# Mutating a nanobody against a probable Fe(2+)-trafficking protein

The target, a probable Fe(2+)-trafficking protein from Gammaproteobacteria: MSKIFCKKYQTELDALNIAPVPGEKGQYIKDNYSAKAWSDWLDLQTMLINENQLDLSNKENRKWLNDQMEKYLNNSDYQKPSGYIPQ

The starting nanobody: QVQLVETGGGLVQAGGSLRLSCAASGNISSFFTMGWYRQAPGKQRELVAAILNNGSTNYADSVQGRFTISRDNAKNAVYLQMNSLTPEDTAVYFCNALRYTFNVDDDGDLYWGQGTQVTVSS

Backbone model:
Amino acid sequence: MSKIFCKKYQTELDALNIAPVPGEKGQYIKDNYSAKAWSDWLDLQTMLINENQLDLSNKENRKWLNDQMEKYLNNSDYQKPSGYIPQ
Amino acid sequence: QVQLVETGGGLVQAGGSLRLSCAASGNISSFFTMGWYRQAPGKQRELVAAILNNGSTNYADSVQGRFTISRDNAKNAVYLQMNSLTPEDTAVYFCNALRYTFNVDDDGDLYWGQGTQVTVSS
Repeated sequence: MSKIFCKKYQTELDALNIAPVPGEKGQYIKDNYSAKAWSDWLDLQTMLINENQLDLSNKENRKWLNDQMEKYLNNSDYQKPSGYIPQ
Repeated sequence: QVQLVETGGGLVQAGGSLRLSCAASGNISSFFTMGWYRQAPGKQRELVAAILNNGSTNYADSVQGRFTISRDNAKNAVYLQMNSLTPEDTAVYFCNALRYTFNVDDDGDLYWGQGTQVTVSS
């Protein structure tokens, strides 16, 4: 199993097998974050969407969600849903 | 290119039920979310229900408890079961799919159906 130094968790963890999204951003995530960091983000993203009933056809909501992702990956202040327990 | 086709609309009496279907030409497991929107005459299109690729769902407050969104990967389709319909539910209903959330500047990840009319008479 491939290992990578994960920028979010600051330790060596299992790498992503493929870029999780297309394009330069997907490759950057694959190169800098572990499979665990990405999986944990997907769980948080789901909670943020459901708790806020986000209309994802709206570009501003997608922009907000992307900002939360960047803050989460960089360990900055992001919105935490009710019942969220950071992994 | 993905096509979404809605069926199941029609005229129904208040208190009745309808089931909408959305058939996709592409593999629905590749979308992050699919959902139903509606647009009543003279109003803006609004989110009714969404289902995420992990199976979790959310609903507009106005339909919570009356509508159920579901997905059938084998049939490549998404459904909206609508119960206890009222005249305020009268609208064109659209199926929607989104492949990725973070490519804000490219609407190429967002797909819409042509819509199906639902009319609820009093």

The site combines target helices bearing Gln45, Thr46, Ile49, Asn50 and Lys59 to Met69 with loops at Pro20 to Pro22 and Gln53 to Ser57. The nanobody's CDR1 lies against Ile49 and Leu56, CDR2 faces Asn50, framework residues meet Asp55 and Ser57, and CDR3 stretches from Val21 to Arg62. Its numbering is sequential rather than by an antibody scheme.

Every structure and outcome here is computed, with no binding measured. Each mutant is compared with the template, the best design up to that point, and mutations are always in the binder.

## Tyr100Leu

Tyr100 in CDR3 rests against the target's Val21 and Pro22. Leucine is predicted to be tolerated, with no real gain, and the template stays. It leans on target Arg62 instead, while binder Thr101 loses its hold on Gln45 and Leu65. New contacts, including binder Phe102 with Met69, may offset the losses.

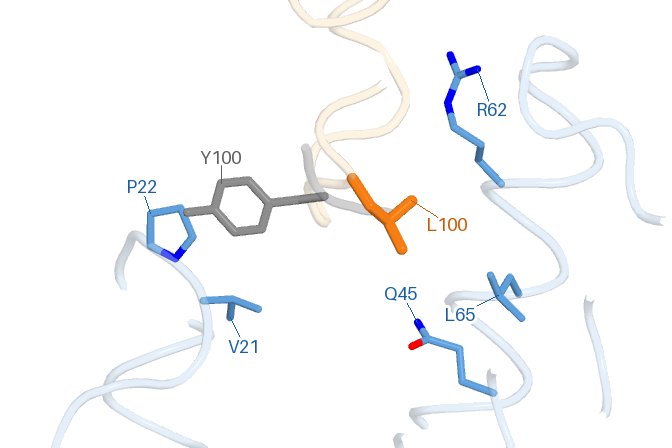
Tyr100Leu near the target's Val21, Pro22 and Arg62, with the old side chain gray, the new one orange and target residues blue. Dashes in these pictures mark polar contacts in a single prediction; the description keeps to bonds found in a majority of the models.

## Leu110Thr

Leu110, late in CDR3, touches the target's Ser57. The mutant is predicted to bind about as well and is not kept. Threonine finds no lasting partner, so the leucine contact is probably minor, or is balanced by new hydrogen bonds to target Thr46 and Asn66.

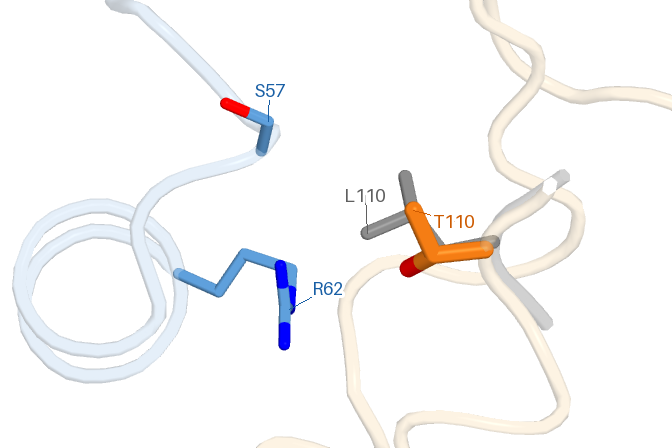
Leu110Thr beside the target's Ser57 and Arg62.

## Thr101Pro

Thr101 in CDR3 hydrogen-bonds to the target's Gln45 and lies against Leu65. Proline is predicted to be advantageous, and this mutant becomes the template. The contacts hardly explain it: Pro101 only grazes Gln45, Arg62 and Asn66, and contacts with Lys25 and Lys59 lapse. Binder Asn54 gains a hydrogen bond to Thr46 and Asn58 settles against Asn50, but both also happen in the preceding neutral mutants. Proline restricts the backbone and may steady the loop in a useful shape.

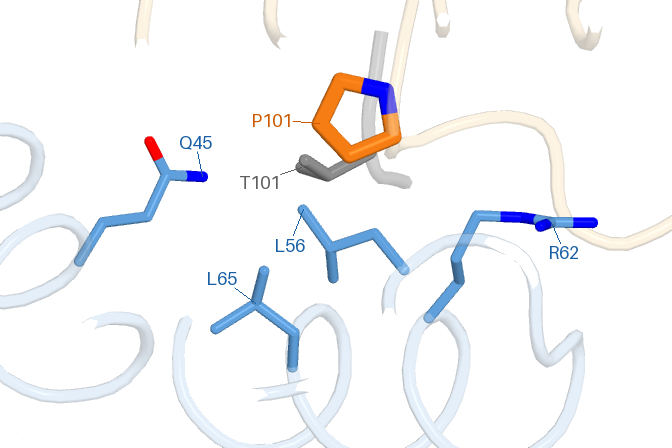
Thr101Pro among the target's Gln45, Arg62 and Leu65.

## Ser56Ile

Ser56 in CDR2 hydrogen-bonds to the target's Asn50. With isoleucine the nanobody is predicted to bind worse, so serine stays. Ile56 reaches target Thr46, but that nonpolar contact apparently cannot replace the hydroxyl's bond.

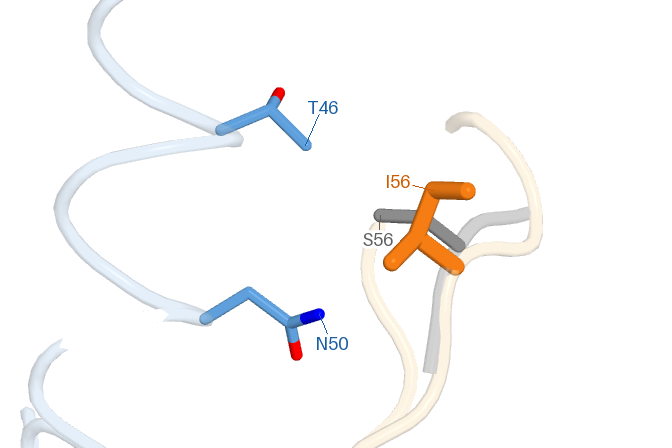
Ser56Ile next to the target's Thr46 and Asn50.

## Phe32Thr and Thr33Phe

In CDR1, Phe32 covers the target's Gln45, Ile49 and Leu56, while Thr33 just brushes Leu56. The swap is predicted to be severely damaging and is dropped. Phe33 does meet Leu56, but Thr32 keeps only a faint touch on Gln45. CDR2 loses contacts with Thr46, Asn50 and Gln53, although CDR3 gains some around Val21 and Trp38. Uncovering the hydrophobic patch is a plausible cause, as is crowding by the new ring; the pair cannot separate them.

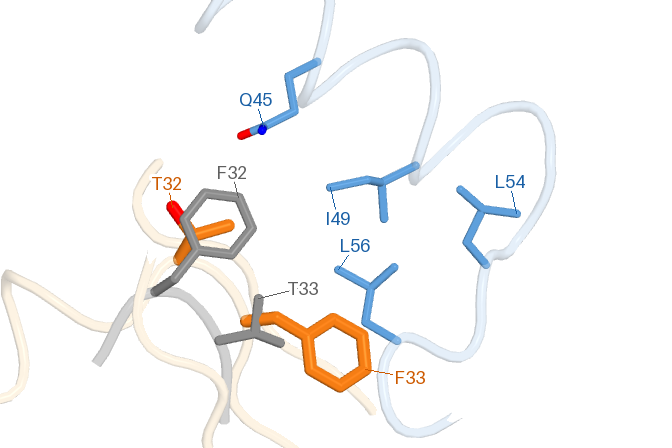
Phe32Thr and Thr33Phe facing the target's Gln45, Ile49 and Leu56.

## Asn58Ala

Asn58 in CDR2 sits against the target's Asn50 and hydrogen-bonds to it. The alanine mutant is predicted to bind far worse, and the template stands. Ala58 scarcely reaches Asn50, and the backbone of binder Tyr59 loses its bond to Gln53. The amide probably both pairs with Asn50 and positions the adjoining strand.

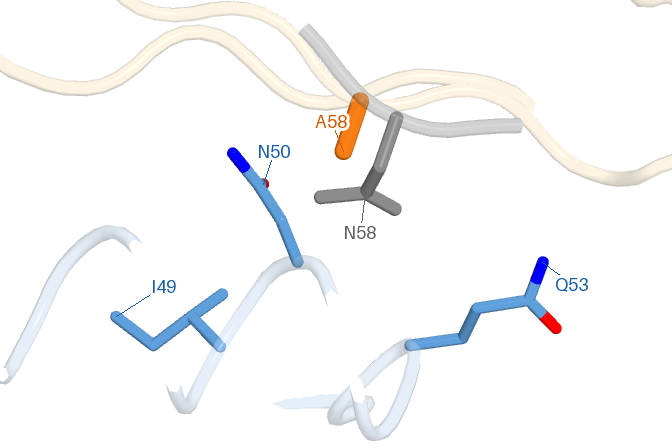
Asn58Ala near the target's Ile49, Asn50 and Gln53.

## Phe102Thr

In the template, Phe102 of CDR3 contacts the target's Val21. Threonine is predicted to be tolerated but is not adopted. It nestles against Leu65, Asn66 and Met69, and its backbone bonds to Lys25. Meanwhile binder Asn54 and Asp61 lose their bonds to Thr46 and Gln53, so gains and losses may cancel. The ring seems dispensable.

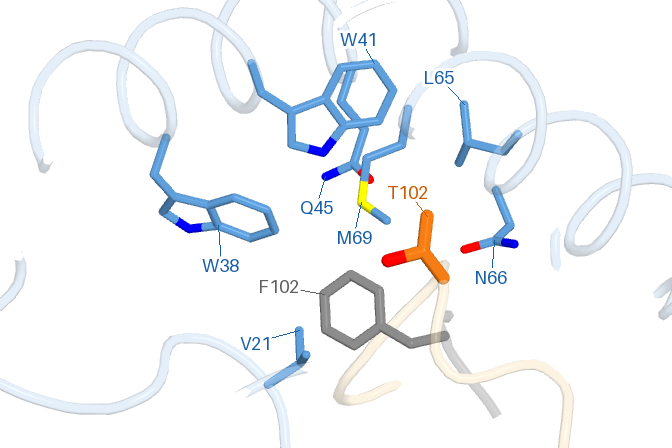
Phe102Thr with the target's Val21, Leu65, Asn66 and Met69.

## Asn103Ser

Asn103 in CDR3 only skims the target's Arg62. Serine leaves predicted binding essentially unchanged, and asparagine is retained. Ser103 is just as peripheral, which likely explains the indifference, though binder Phe102 picks up a contact with Asn66.

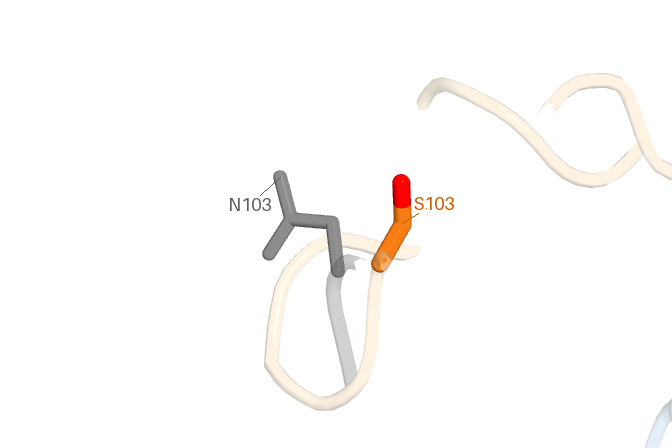
Asn103Ser, with no target residue close enough to be drawn.

## Ser56Arg

Binder Ser56, the hydrogen-bond partner of target Asn50, now becomes arginine. This is predicted to be damaging and is set aside. Like isoleucine, arginine lies against Thr46 and forms no bond to Asn50. That such different side chains fare alike suggests the position needs serine's small size and well-placed hydroxyl.

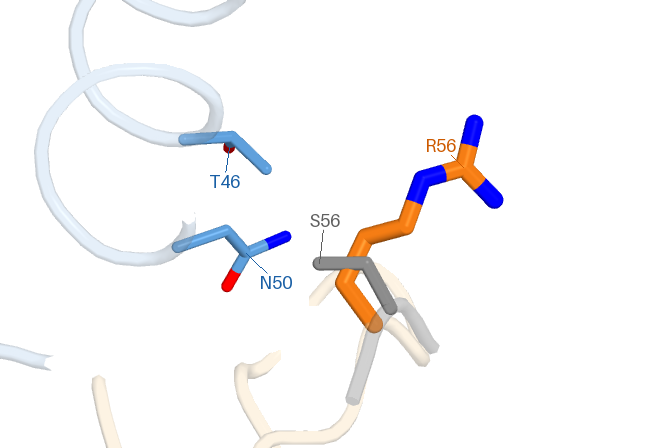
Ser56Arg alongside the target's Thr46 and Asn50.

## Tyr59Glu

Tyr59 in CDR2 hydrogen-bonds to the target's Gln53 through its backbone. Glutamate is predicted to be neutral, leaving the template as it is. The bond persists, as is reasonable for an interaction that does not use the side chain.

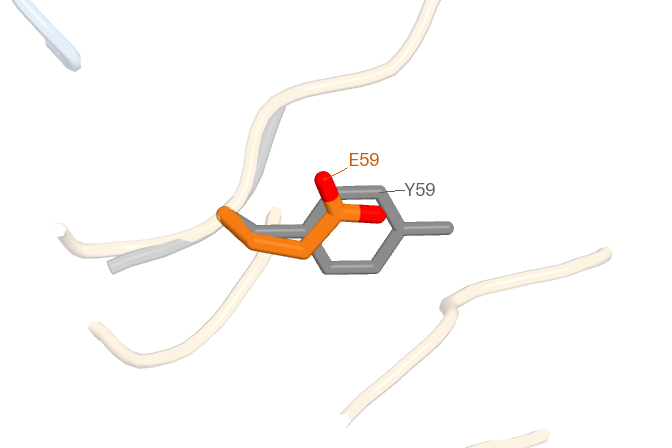
Tyr59Glu, with no target residue near enough to show.

## Tyr100Val and Asp107Pro

In CDR3, Tyr100 touches the target's Pro22 and Asp107 forms a salt bridge with Arg62. The double mutant is predicted to bind worse and is not carried forward. Neither new residue holds a steady contact, although binder Val104 and Asp105 gain interactions with Lys59 and Arg62. Since leucine is tolerated at 100, suspicion falls on the lost charge or a proline-distorted loop, but valine could also contribute.

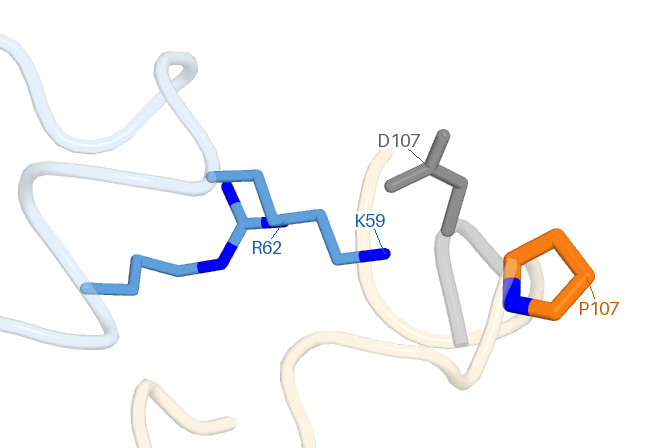
Asp107Pro near the target's Lys59 and Arg62.

## Thr57His and Phe102Glu

Thr57 in CDR2 is in marginal contact with the target's Asn50, and Phe102 lies against Val21. Together the mutations are predicted to be advantageous, and both enter the template. His57 remains marginal. Glu102 keeps Val21, adds Met69, and makes backbone hydrogen bonds to Lys25 and Asn66. This may anchor CDR3 better, but threonine makes similar contacts without a net gain, and neither mutation is tested alone, so the credit stays with the pair.

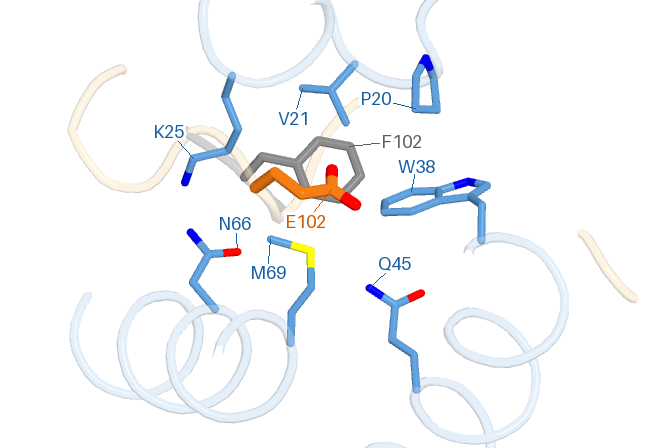
Phe102Glu amid the target's Val21, Lys25, Asn66 and Met69.

## Asn58Leu

Binder Asn58, still bonded to and resting on target Asn50, is replaced by the similarly sized leucine. The mutant is predicted to bind worse, so asparagine remains. Leu58 contacts Ile49 and Asn50 but its side chain cannot hydrogen-bond, and binder Asp61 loses its bond to Gln53. Taken with alanine, this suggests that bulk only partly substitutes for the amide.

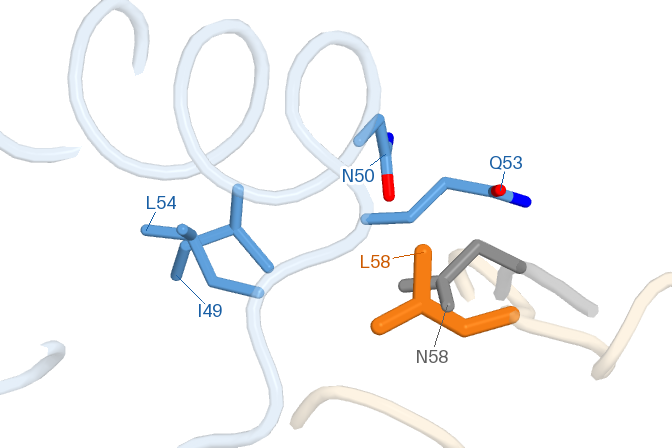
Asn58Leu against the target's Ile49, Asn50 and Gln53.

## Thr33Ile

Thr33 in CDR1 lies at the fringe of the target's Leu56. Isoleucine is predicted to bind better and joins the template. It makes a firm contact with Leu56, with no changes elsewhere. It keeps threonine's branched shape while offering more nonpolar surface, probably extending the hydrophobic cluster beside Phe32. Phe33 also reaches Leu56, but that mutant has a much bulkier side chain here and lacks Phe32.

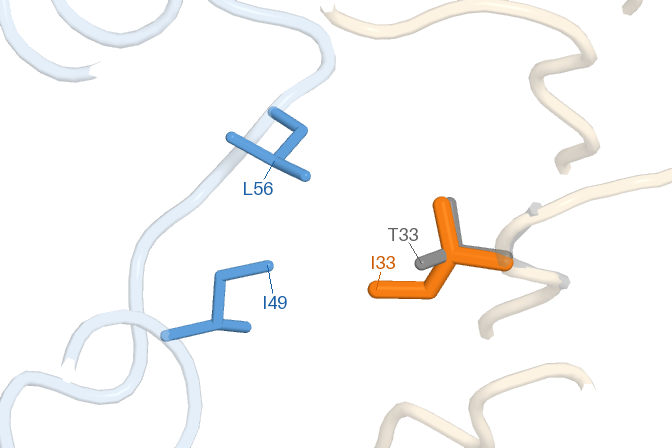
Thr33Ile beside the target's Ile49 and Leu56.

## Asp105Gln

Asp105 in CDR3 makes only glancing contact with the target's Lys59. Glutamine is predicted to be tolerated, without displacing the template. It grazes Arg62 instead, and binder Glu102 loses its backbone bond to Lys25. Neither this charge nor that bond appears essential.

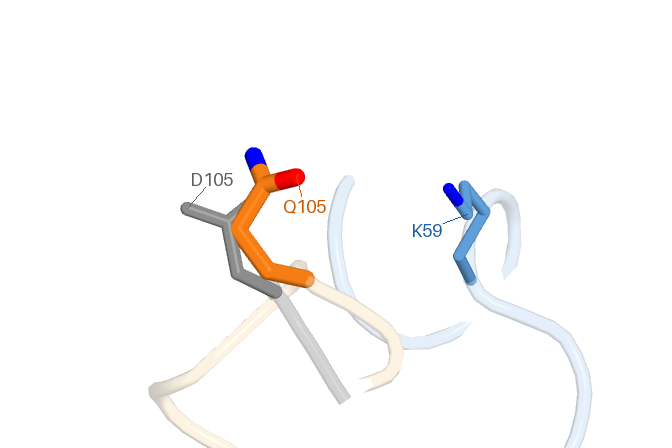
Asp105Gln near the target's Lys59.

## Tyr59His and Asp106Val

Tyr59 offers its backbone to the target's Gln53, while Asp106 in CDR3 has no stable partner. Predicted binding is about the same after both mutations, and neither is kept. His59 preserves the backbone bond, Val106 remains unengaged, and binder Asp105 gains a salt bridge to Lys59 with no evident benefit. Both mutated side chains probably lie outside the working interface.

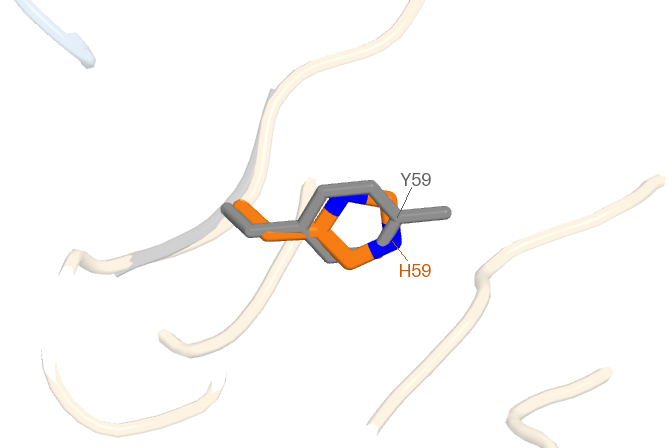
Tyr59His, with no target residue within drawing range.

## The resulting design

The best design carries Thr33Ile, Thr57His, Thr101Pro and Phe102Glu. It is predicted to bind far better than the starting nanobody, and its interface is modelled with confidence.

Its sequence: QVQLVETGGGLVQAGGSLRLSCAASGNISSFFIMGWYRQAPGKQRELVAAILNNGSHNYADSVQGRFTISRDNAKNAVYLQMNSLTPEDTAVYFCNALRYPENVDDDGDLYWGQGTQVTVSS

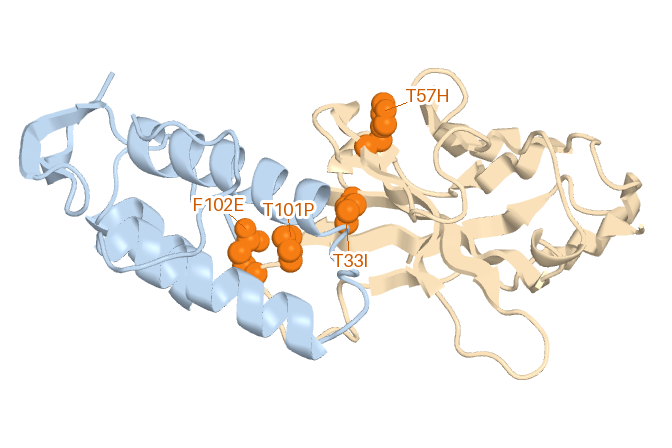
The whole final complex, with the target pale blue, the binder pale orange and the side chains that differ from the start as orange spheres.

## What this target wants from a binder

The predictions favor hydrophobic cover for the target's Ile49 and Leu56, supplied by binder Phe32 and Ile33 with Leu52 and Leu98. Next to it, target Asn50 favors precise polar partners: a small hydroxyl at binder position 56 and an amide at 58. Binder Tyr37, Leu47 and Trp112 meet the target's Asp55 and Ser57 in the models, though they are never varied.

In CDR3, the predictions favor proline at 101. Glutamate at 102 is favored in company with His57, and Val104 lies along the target's Lys59, Arg62 and Lys63. Binder positions 59, 103, 105, 106 and 110 accept the substitutions tried, as does 100 with leucine.

The changes to avoid are bulky residues at 56, nonpolar ones at 58, swapping the residues at 32 and 33, and combining Val100 with Pro107. New contacts at the edge do not reliably improve predicted binding, and those gained at the expense of a hydrogen bond to Asn50 leave it worse.